Client: The target is a filamentous hemagglutinin N-terminal domain-containing protein from Synechococcus.

Target sequence: MHAQVVGSSGARNLSTQVGGTSSDAVITGGTQRGNKLFHSFSRFDIAPGSSAVFDGSGTNGVGMIFGRIETGPSKLAGPLGGRNWGGASPALMLMNPFGF

Starting antibody Fv, with heavy (HC) and light (LC) chains each numbered sequentially: VH: EVQLQESGPSLVKPSQTLSLTCSVTGDSLDIDNWSWIRKFPGNKLEYMGYISPDGSTNYHPSLKSRISITRDTSKNQHYLQLSSVTTEDTATYYCANLKDDYWGEGTLVTVSA VL: DIVLTQSPATLSVTPGDSVSLSCRASQSVDDELHWYQQKSHESPRLLIKYASTLDSGIPSRFSGSGSGTDFTLSINSVETEDFGMYFCQQDKTDTLTFGGGTKLEIK

In silico complex, binder last:
Amino acid sequence: MHAQVVGSSGARNLSTQVGGTSSDAVITGGTQRGNKLFHSFSRFDIAPGSSAVFDGSGTNGVGMIFGRIETGPSKLAGPLGGRNWGGASPALMLMNPFGF
Amino acid sequence: EVQLQESGPSLVKPSQTLSLTCSVTGDSLDIDNWSWIRKFPGNKLEYMGYISPDGSTNYHPSLKSRISITRDTSKNQHYLQLSSVTTEDTATYYCANLKDDYWGEGTLVTVSA
Amino acid sequence: DIVLTQSPATLSVTPGDSVSLSCRASQSVDDELHWYQQKSHESPRLLIKYASTLDSGIPSRFSGSGSGTDFTLSINSVETEDFGMYFCQQDKTDTLTFGGGTKLEIK
Repeated sequence: MHAQVVGSSGARNLSTQVGGTSSDAVITGGTQRGNKLFHSFSRFDIAPGSSAVFDGSGTNGVGMIFGRIETGPSKLAGPLGGRNWGGASPALMLMNPFGF
Repeated sequence: EVQLQESGPSLVKPSQTLSLTCSVTGDSLDIDNWSWIRKFPGNKLEYMGYISPDGSTNYHPSLKSRISITRDTSKNQHYLQLSSVTTEDTATYYCANLKDDYWGEGTLVTVSA
Repeated sequence: DIVLTQSPATLSVTPGDSVSLSCRASQSVDDELHWYQQKSHESPRLLIKYASTLDSGIPSRFSGSGSGTDFTLSINSVETEDFGMYFCQQDKTDTLTFGGGTKLEIK
């Protein structure tokens, strides 16, 4: 069971960092502009029994999280959520032109 | 739609600094990395480096002692400086956004006495 | 840095032929390998991203395959507008590199 969450690299990156375990991905970093936090992923899939979480540690004032996914389609068959947003509940928008 | 345009001198003498400007229009967000790439005679491409939204830079190691990429976000421009040029720096220079595949038209810079 | 070796350096073909272009990386780039086309007097254009994902608007006669160190760009039934240079490019590491290119030319 795997979360296949891979941040974009090189000149395509938005400073997205993916850690955690192969089953439970932890997403940090990104590029913040005002209250919007932008992430870019080359792949974003969550297998059954796996999870992904957007971790707000190190951020301040985030109200919206945008994630672009560059390959696809994405399968989101496990939990997707957030943690460490300091009581805020930023909206999460994942965009995959190849579908979900 | 984003458009990129390179500008600067087309002729530079050896030992001088090559200076180019990339002007970006149509970009409503300042979150992207902006790259410089050059194409040598003989159709070889070289990735030179990029600048990130926070101003940090990433340069090809072979150029690291001679290259500077900077930006002016108020003008939506970024700049390439390449010092101590030789005739081997003669190339067509492109600015680009590789994430979204936007490229300038390229500008030929000839290094000649 | 990662060296990308493209072969052959030149392919001479007749329109309608099918061809394969090779790109070999000096170390694994996983799937972080992209293919660009550059026709005469034009800027480079992205064809394939992440080894096998066709970019928007690129004709389906183009396809990509491979992972790790060995990658192939295939063109099924070459058309006259396909002649030009083809480059692979990796961004697995912070030091982005291009391959040396393959020239596709009319026989």

Consultant: Every structure and binding change here is a computational prediction, not an experimental observation.

Client: What happens with HC D30→T and HC Y50→W?

Consultant: Predicted affinity falls sharply. In the starting design, HC D30 in CDR-H1 forms a salt bridge with target R33, while HC Y50 in CDR-H2 lies against target G10 and A11 and hydrogen-bonds to N13. Threonine lacks the charge and tryptophan the hydroxyl, so either could be responsible. The variant has no reliable binding position, and the starting design remains the current lead.

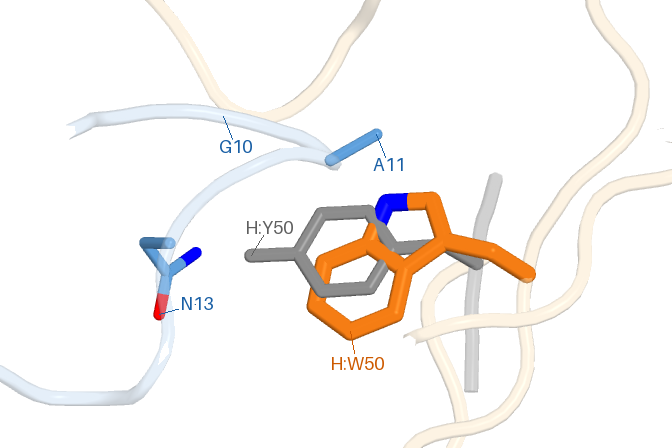
HC Y50→W beside target G10, A11 and N13, with the old side chain gray, the new one orange and target residues blue. Each close-up shows one of several predicted models, with close polar atoms joined by dashes; a bond that most other predictions lack is treated as absent in the text.

Client: And HC D30→Y alone?

Consultant: It underperforms badly in silico, and its placement is uncertain. Aspartate both rests against target R33 and complements its positive charge. A bulky, neutral ring is apparently a poor substitute.

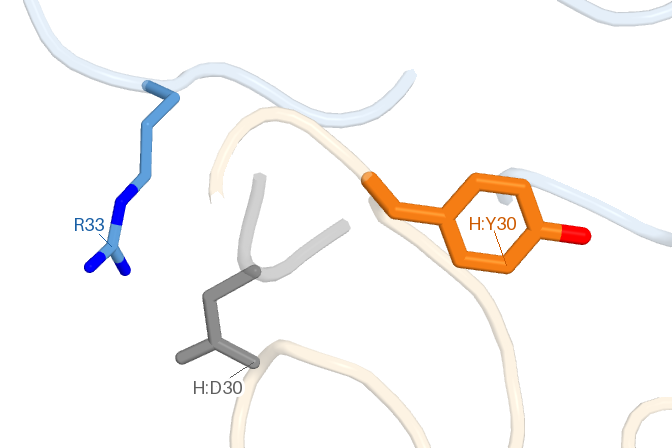
HC D30→Y near target R33, overlaid on the earlier design's pose.

Client: What about LC Y50→D with LC D91→E?

Consultant: Predicted binding is greatly reduced, with no dependable structure. LC Y50 in CDR-L2 covers target S42, E70 and T71 and hydrogen-bonds to E70, so aspartate would put one acid beside another. LC D91 in CDR-L3 pairs with target R12, and its backbone bonds to S9. Glutamate keeps the charge but may reach too far.

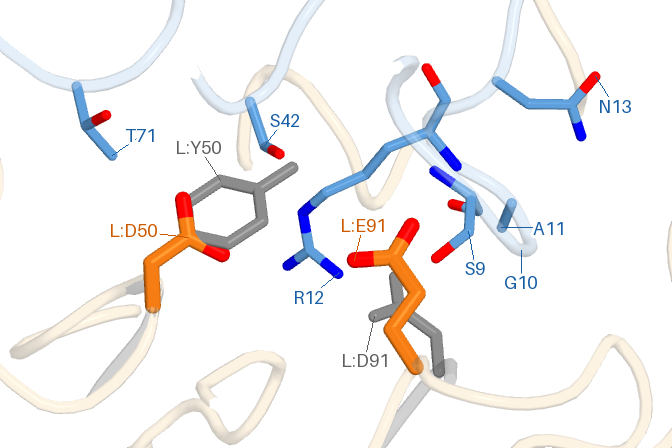
LC Y50→D and LC D91→E with target S9, R12, S42 and T71, superimposed on the earlier pose.

Client: How do HC L98→F and HC K99→D fare in CDR-H3?

Consultant: The pair is predicted to weaken binding severely. HC L98 touches target A11 and bonds to R12 through its backbone, while HC K99 lies along target R12, close to the similarly charged R68. Reversing that charge looks sensible, but the variant finds no convincing fit, and the old contacts do not explain why.

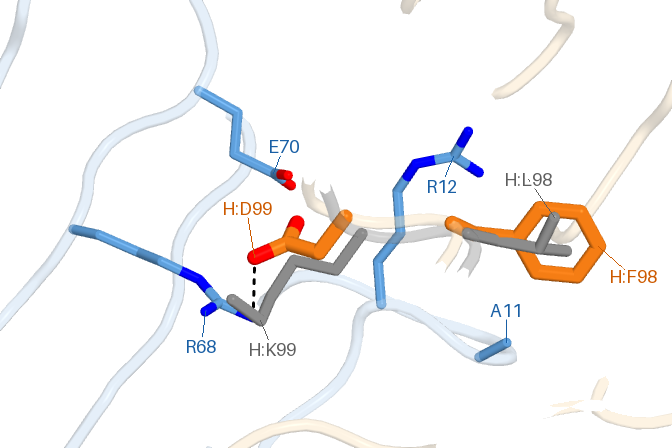
HC L98→F and HC K99→D with target A11, R12, R68 and E70.

Client: Suppose we take HC I31→V and LC D91→P?

Consultant: Predicted affinity drops steeply, leaving the arrangement unresolved. HC I31 in CDR-H1 nestles against target T31 and F38, and valine offers less nonpolar surface. Proline at LC 91 removes the acid facing target R12 and constrains the backbone. Either might contribute.

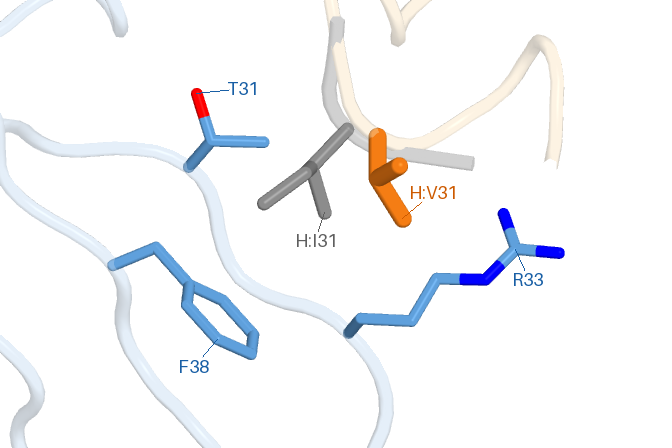
HC I31→V near target T31, R33 and F38, placed on the earlier pose.

Client: What comes of HC L98→Q with LC Y50→M?

Consultant: This variant heavily underperforms in silico and cannot be positioned reliably. Glutamine brings a polar group to where leucine meets the methyl of target A11. Methionine has neither the flat ring that covers target S42 and T71 nor a hydroxyl for E70.

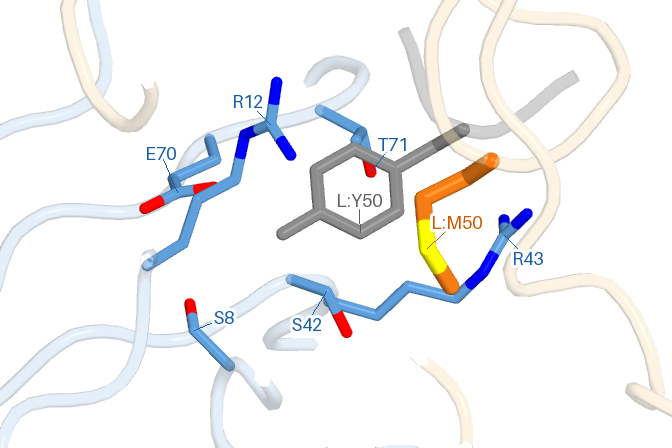
LC Y50→M among target S42, E70 and T71.

Client: And LC D31→N with LC Y50→W?

Consultant: Predicted binding is much reduced, and the geometry is in doubt. Asparagine neutralizes LC D31, the CDR-L1 salt-bridge partner of target R43. Tryptophan keeps LC 50 aromatic, but its larger ring may not preserve the hydrogen bond to target E70. The two effects cannot be separated.

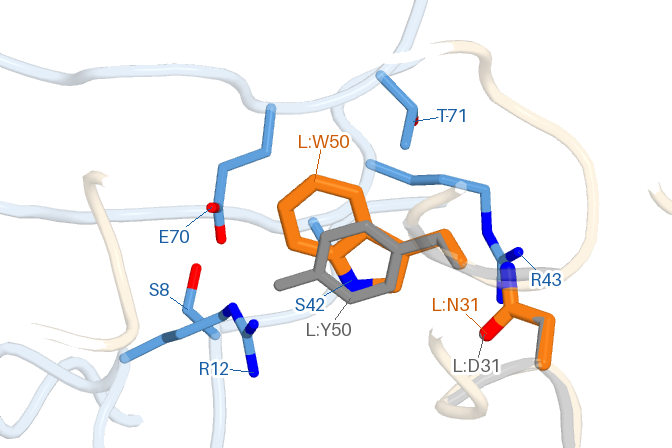
LC D31→N and LC Y50→W with target S42, R43, E70 and T71, overlaid on the earlier pose.

Client: How about HC D30→Q and LC L54→E?

Consultant: Predicted affinity falls a long way, again without a trustworthy complex. Glutamine can hydrogen-bond but cannot replace the salt bridge to target R33. LC L54 in CDR-L2 only grazes target F98, which makes HC 30 the likelier cause, though the added LC charge could matter.

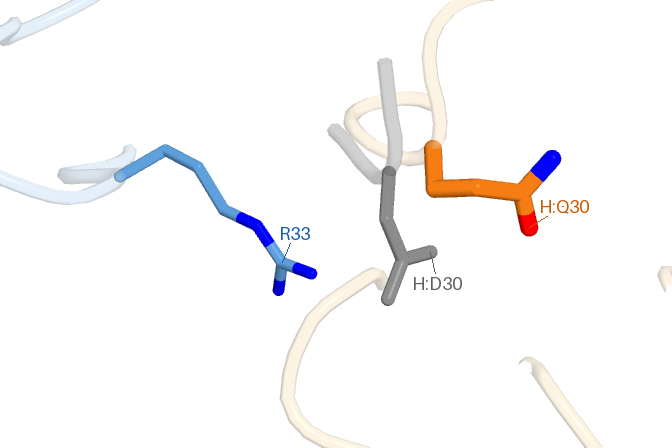
HC D30→Q beside target R33, superimposed on the earlier pose.

Client: What does HC L98→F do alongside HC K99→Q?

Consultant: Predicted binding is improved, and this becomes the current lead. HC F98 keeps the target A11 contact and the backbone bond to R12, and now also presses against R12. HC Q99 still lies along that arginine, without placing a positive charge near target R68. Either change may supply the gain. The earlier HC K99→D variant also carries phenylalanine, so glutamine clearly suits HC 99 better than aspartate in these predictions, perhaps because its longer side chain preserves the packing.

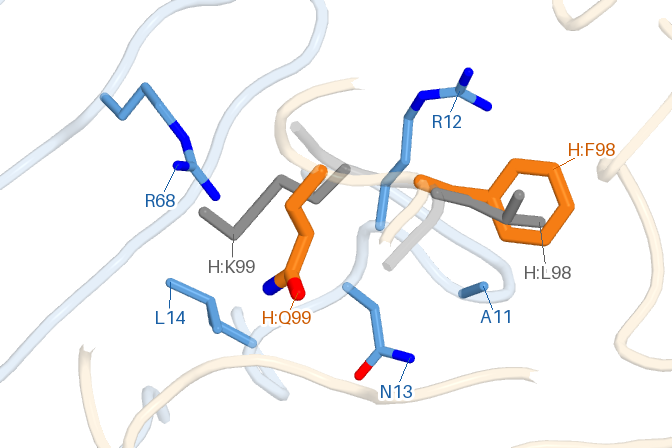
HC L98→F and HC K99→Q with target A11, R12 and R68.

Client: From there, what about HC F98→Y and LC Y50→F?

Consultant: They are predicted to weaken binding drastically, with no settled placement. HC 98 gains a hydroxyl that may not fit beside target A11 and R12, while LC 50 loses the hydroxyl available to target E70. Neither is carried forward.

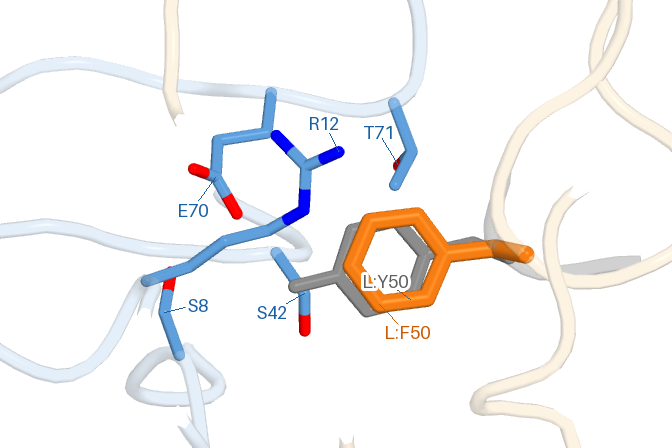
LC Y50→F near target S42, E70 and T71.

Client: What is the result of HC S52→K with HC N58→Y, both in CDR-H2?

Consultant: Predicted affinity rises, so both join the current lead. Serine at HC 52 has no consistent partner, whereas the longer lysine reaches target N13 and S15 and hydrogen-bonds to them. That plausibly explains the gain. HC 58 makes no lasting target contact before or after, although an indirect contribution is possible.

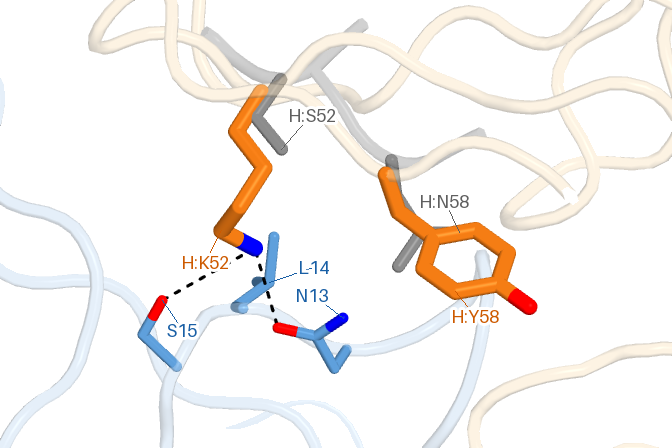
HC S52→K and HC N58→Y with target N13, L14 and S15.

Client: And HC K52→H together with LC T53→Y?

Consultant: This variant outperforms the current lead in silico and replaces it. Histidine keeps the hydrogen bonds to target N13 and S15 and also lays its ring against N13. In CDR-L2, threonine touches target F98, while tyrosine extends across T71 and G72 as well and bonds to the G72 backbone.

Neighbors adjust too. HC Y50 gains a bond to the target G10 backbone, and the HC P53 backbone bonds to target R33. Losses include the HC I31 contact with target T31 and the LC D91 backbone bond to target S9.

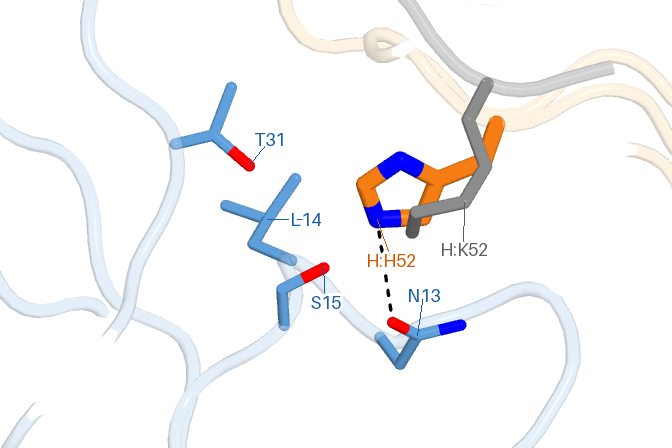
HC K52→H among target N13, L14, S15 and T31.

Client: What does LC Y53→T do by itself?

Consultant: Predicted binding is reduced. Threonine touches target T71 and F98 but loses G72, including the backbone hydrogen bond. The contacts from HC I31 to target T31 and LC D91 to target S9 return, yet evidently do not compensate. This reversal isolates a benefit from tyrosine, probably its reach, so LC Y53 stays.

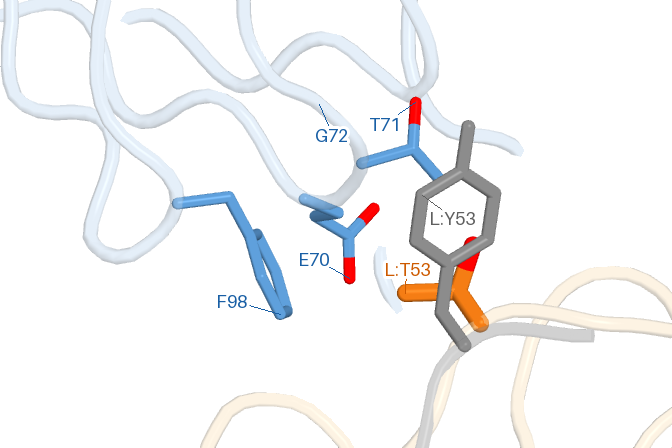
LC Y53→T with target E70, T71, G72 and F98.

Client: How do HC D30→I and LC D91→K compare with the current lead?

Consultant: They underperform by a wide margin in silico, and no credible complex emerges. Both remove an acid from a salt bridge. Isoleucine offers target R33 only a nonpolar surface, and lysine would confront target R12 with a like charge.

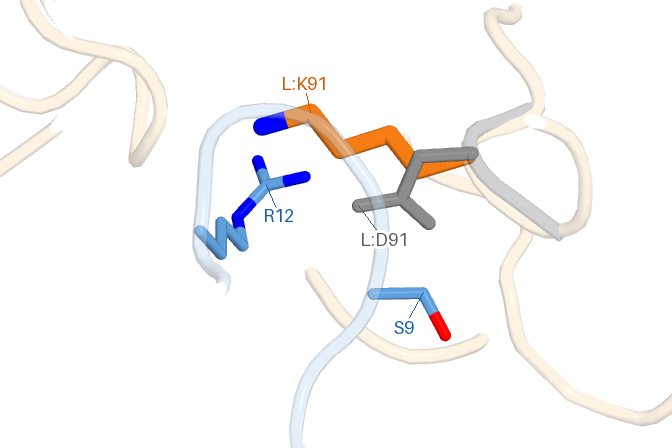
LC D91→K near target S9 and R12, placed on the earlier pose.

Client: What about HC D100→E in CDR-H3?

Consultant: Predicted affinity falls, so aspartate stays. The salt bridge to target R68 survives, but the HC Q99 backbone loses its bond to R68, and HC Y50 loses its bond to the target G10 backbone. The extra methylene seems to shift the surrounding fit.

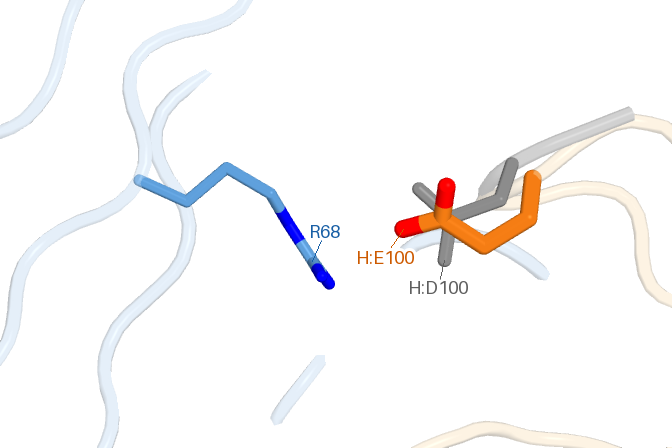
HC D100→E beside target R68.

Client: And LC D94→N in CDR-L3?

Consultant: It is predicted to strengthen binding and enters the current lead. Aspartate only brushes target G10, and asparagine lightly brushes G10 and N13. Those contacts explain little. One possibility is that a neutral amide is easier to shield from water than an unpaired charge.

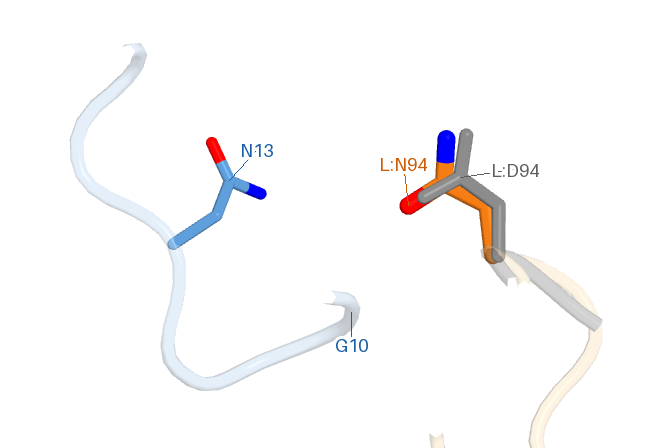
LC D94→N near target G10 and N13.

Client: What follows from HC S35→R with HC P53→T?

Consultant: Predicted binding is strongly reduced, and the orientation becomes unclear. HC S35 in CDR-H1 just reaches target A11, where arginine may be too bulky. HC P53 bonds to target R33 through its backbone, and threonine may loosen the CDR-H2 turn that positions it.

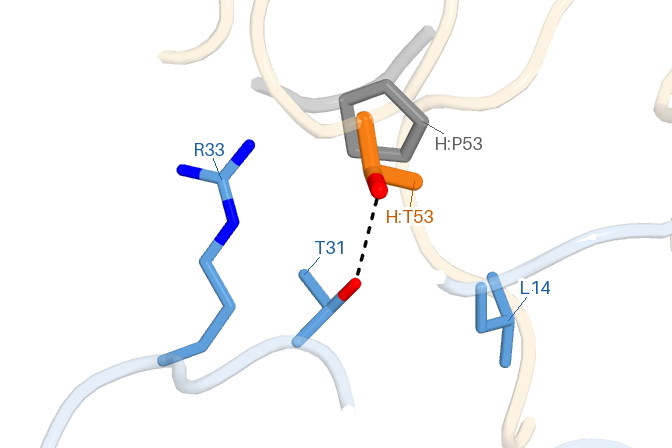
HC P53→T with target L14, T31 and R33.

Client: How about LC H34→Q and LC K92→D?

Consultant: Predicted affinity falls substantially. LC H34 in CDR-L1 both rests on target R12 and hydrogen-bonds to it, whereas glutamine hardly reaches it. LC 92 in CDR-L3 only skims target S9 with either side chain. LC L96 gains contact with target A11, but HC D30 no longer lies snugly against target R33. Losing the histidine's hold is the likeliest cause, although the charge reversal may contribute.

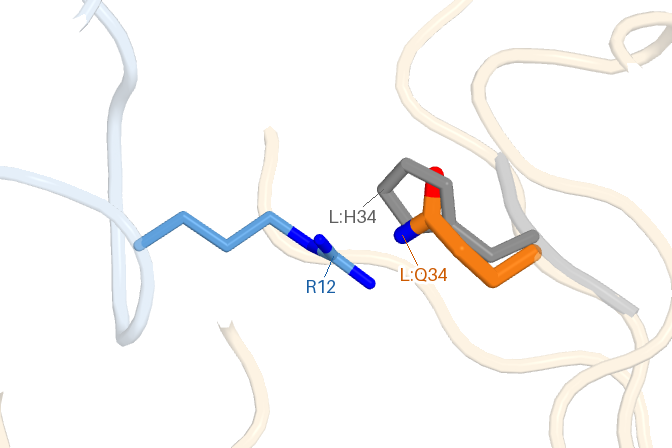
LC H34→Q beside target R12.

Client: Which design is best overall?

Consultant: The current lead, which combines HC S52→H, N58→Y, L98→F and K99→Q with LC T53→Y and D94→N. Its predicted binding is greatly improved over the start, and its interface is modelled with confidence.

Final sequence: VH: EVQLQESGPSLVKPSQTLSLTCSVTGDSLDIDNWSWIRKFPGNKLEYMGYIHPDGSTYYHPSLKSRISITRDTSKNQHYLQLSSVTTEDTATYYCANFQDDYWGEGTLVTVSA VL: DIVLTQSPATLSVTPGDSVSLSCRASQSVDDELHWYQQKSHESPRLLIKYASYLDSGIPSRFSGSGSGTDFTLSINSVETEDFGMYFCQQDKTNTLTFGGGTKLEIK

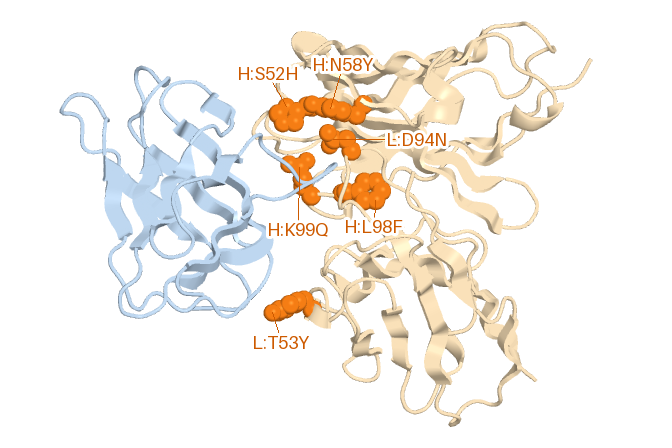
The whole final complex, with the target pale blue, the binder pale orange and side chains that differ from the start as orange spheres.

Client: So what does this target want from a binder?

Consultant: The predictions favor aspartates facing its arginines: HC D30 for target R33, HC D100 for target R68 and LC D91 for target R12. That last arginine is central, also receiving hydrogen bonds from LC H34 and framework LC Y36, and packing from HC F98 and the neutral HC Q99.

Along the target's loops, they favor rings that both pack and hydrogen-bond. HC Y50 and HC H52 cover the stretch from target G10 to S15, LC Y50 meets target E70 and T71, and LC Y53 spans target G72 and F98. Nonpolar HC I31 meets target F38, and asparagine is preferred to aspartate at LC 94.

The clearest things to avoid are tyrosine at HC 30, aspartate at HC 99, glutamate at HC 100 and threonine at LC 53. Replacing LC Y50, LC D91 or LC H34 also looks risky, though that evidence comes only from paired changes. Even beside an arginine, the right charge appears to help only when the side chain's length fits too.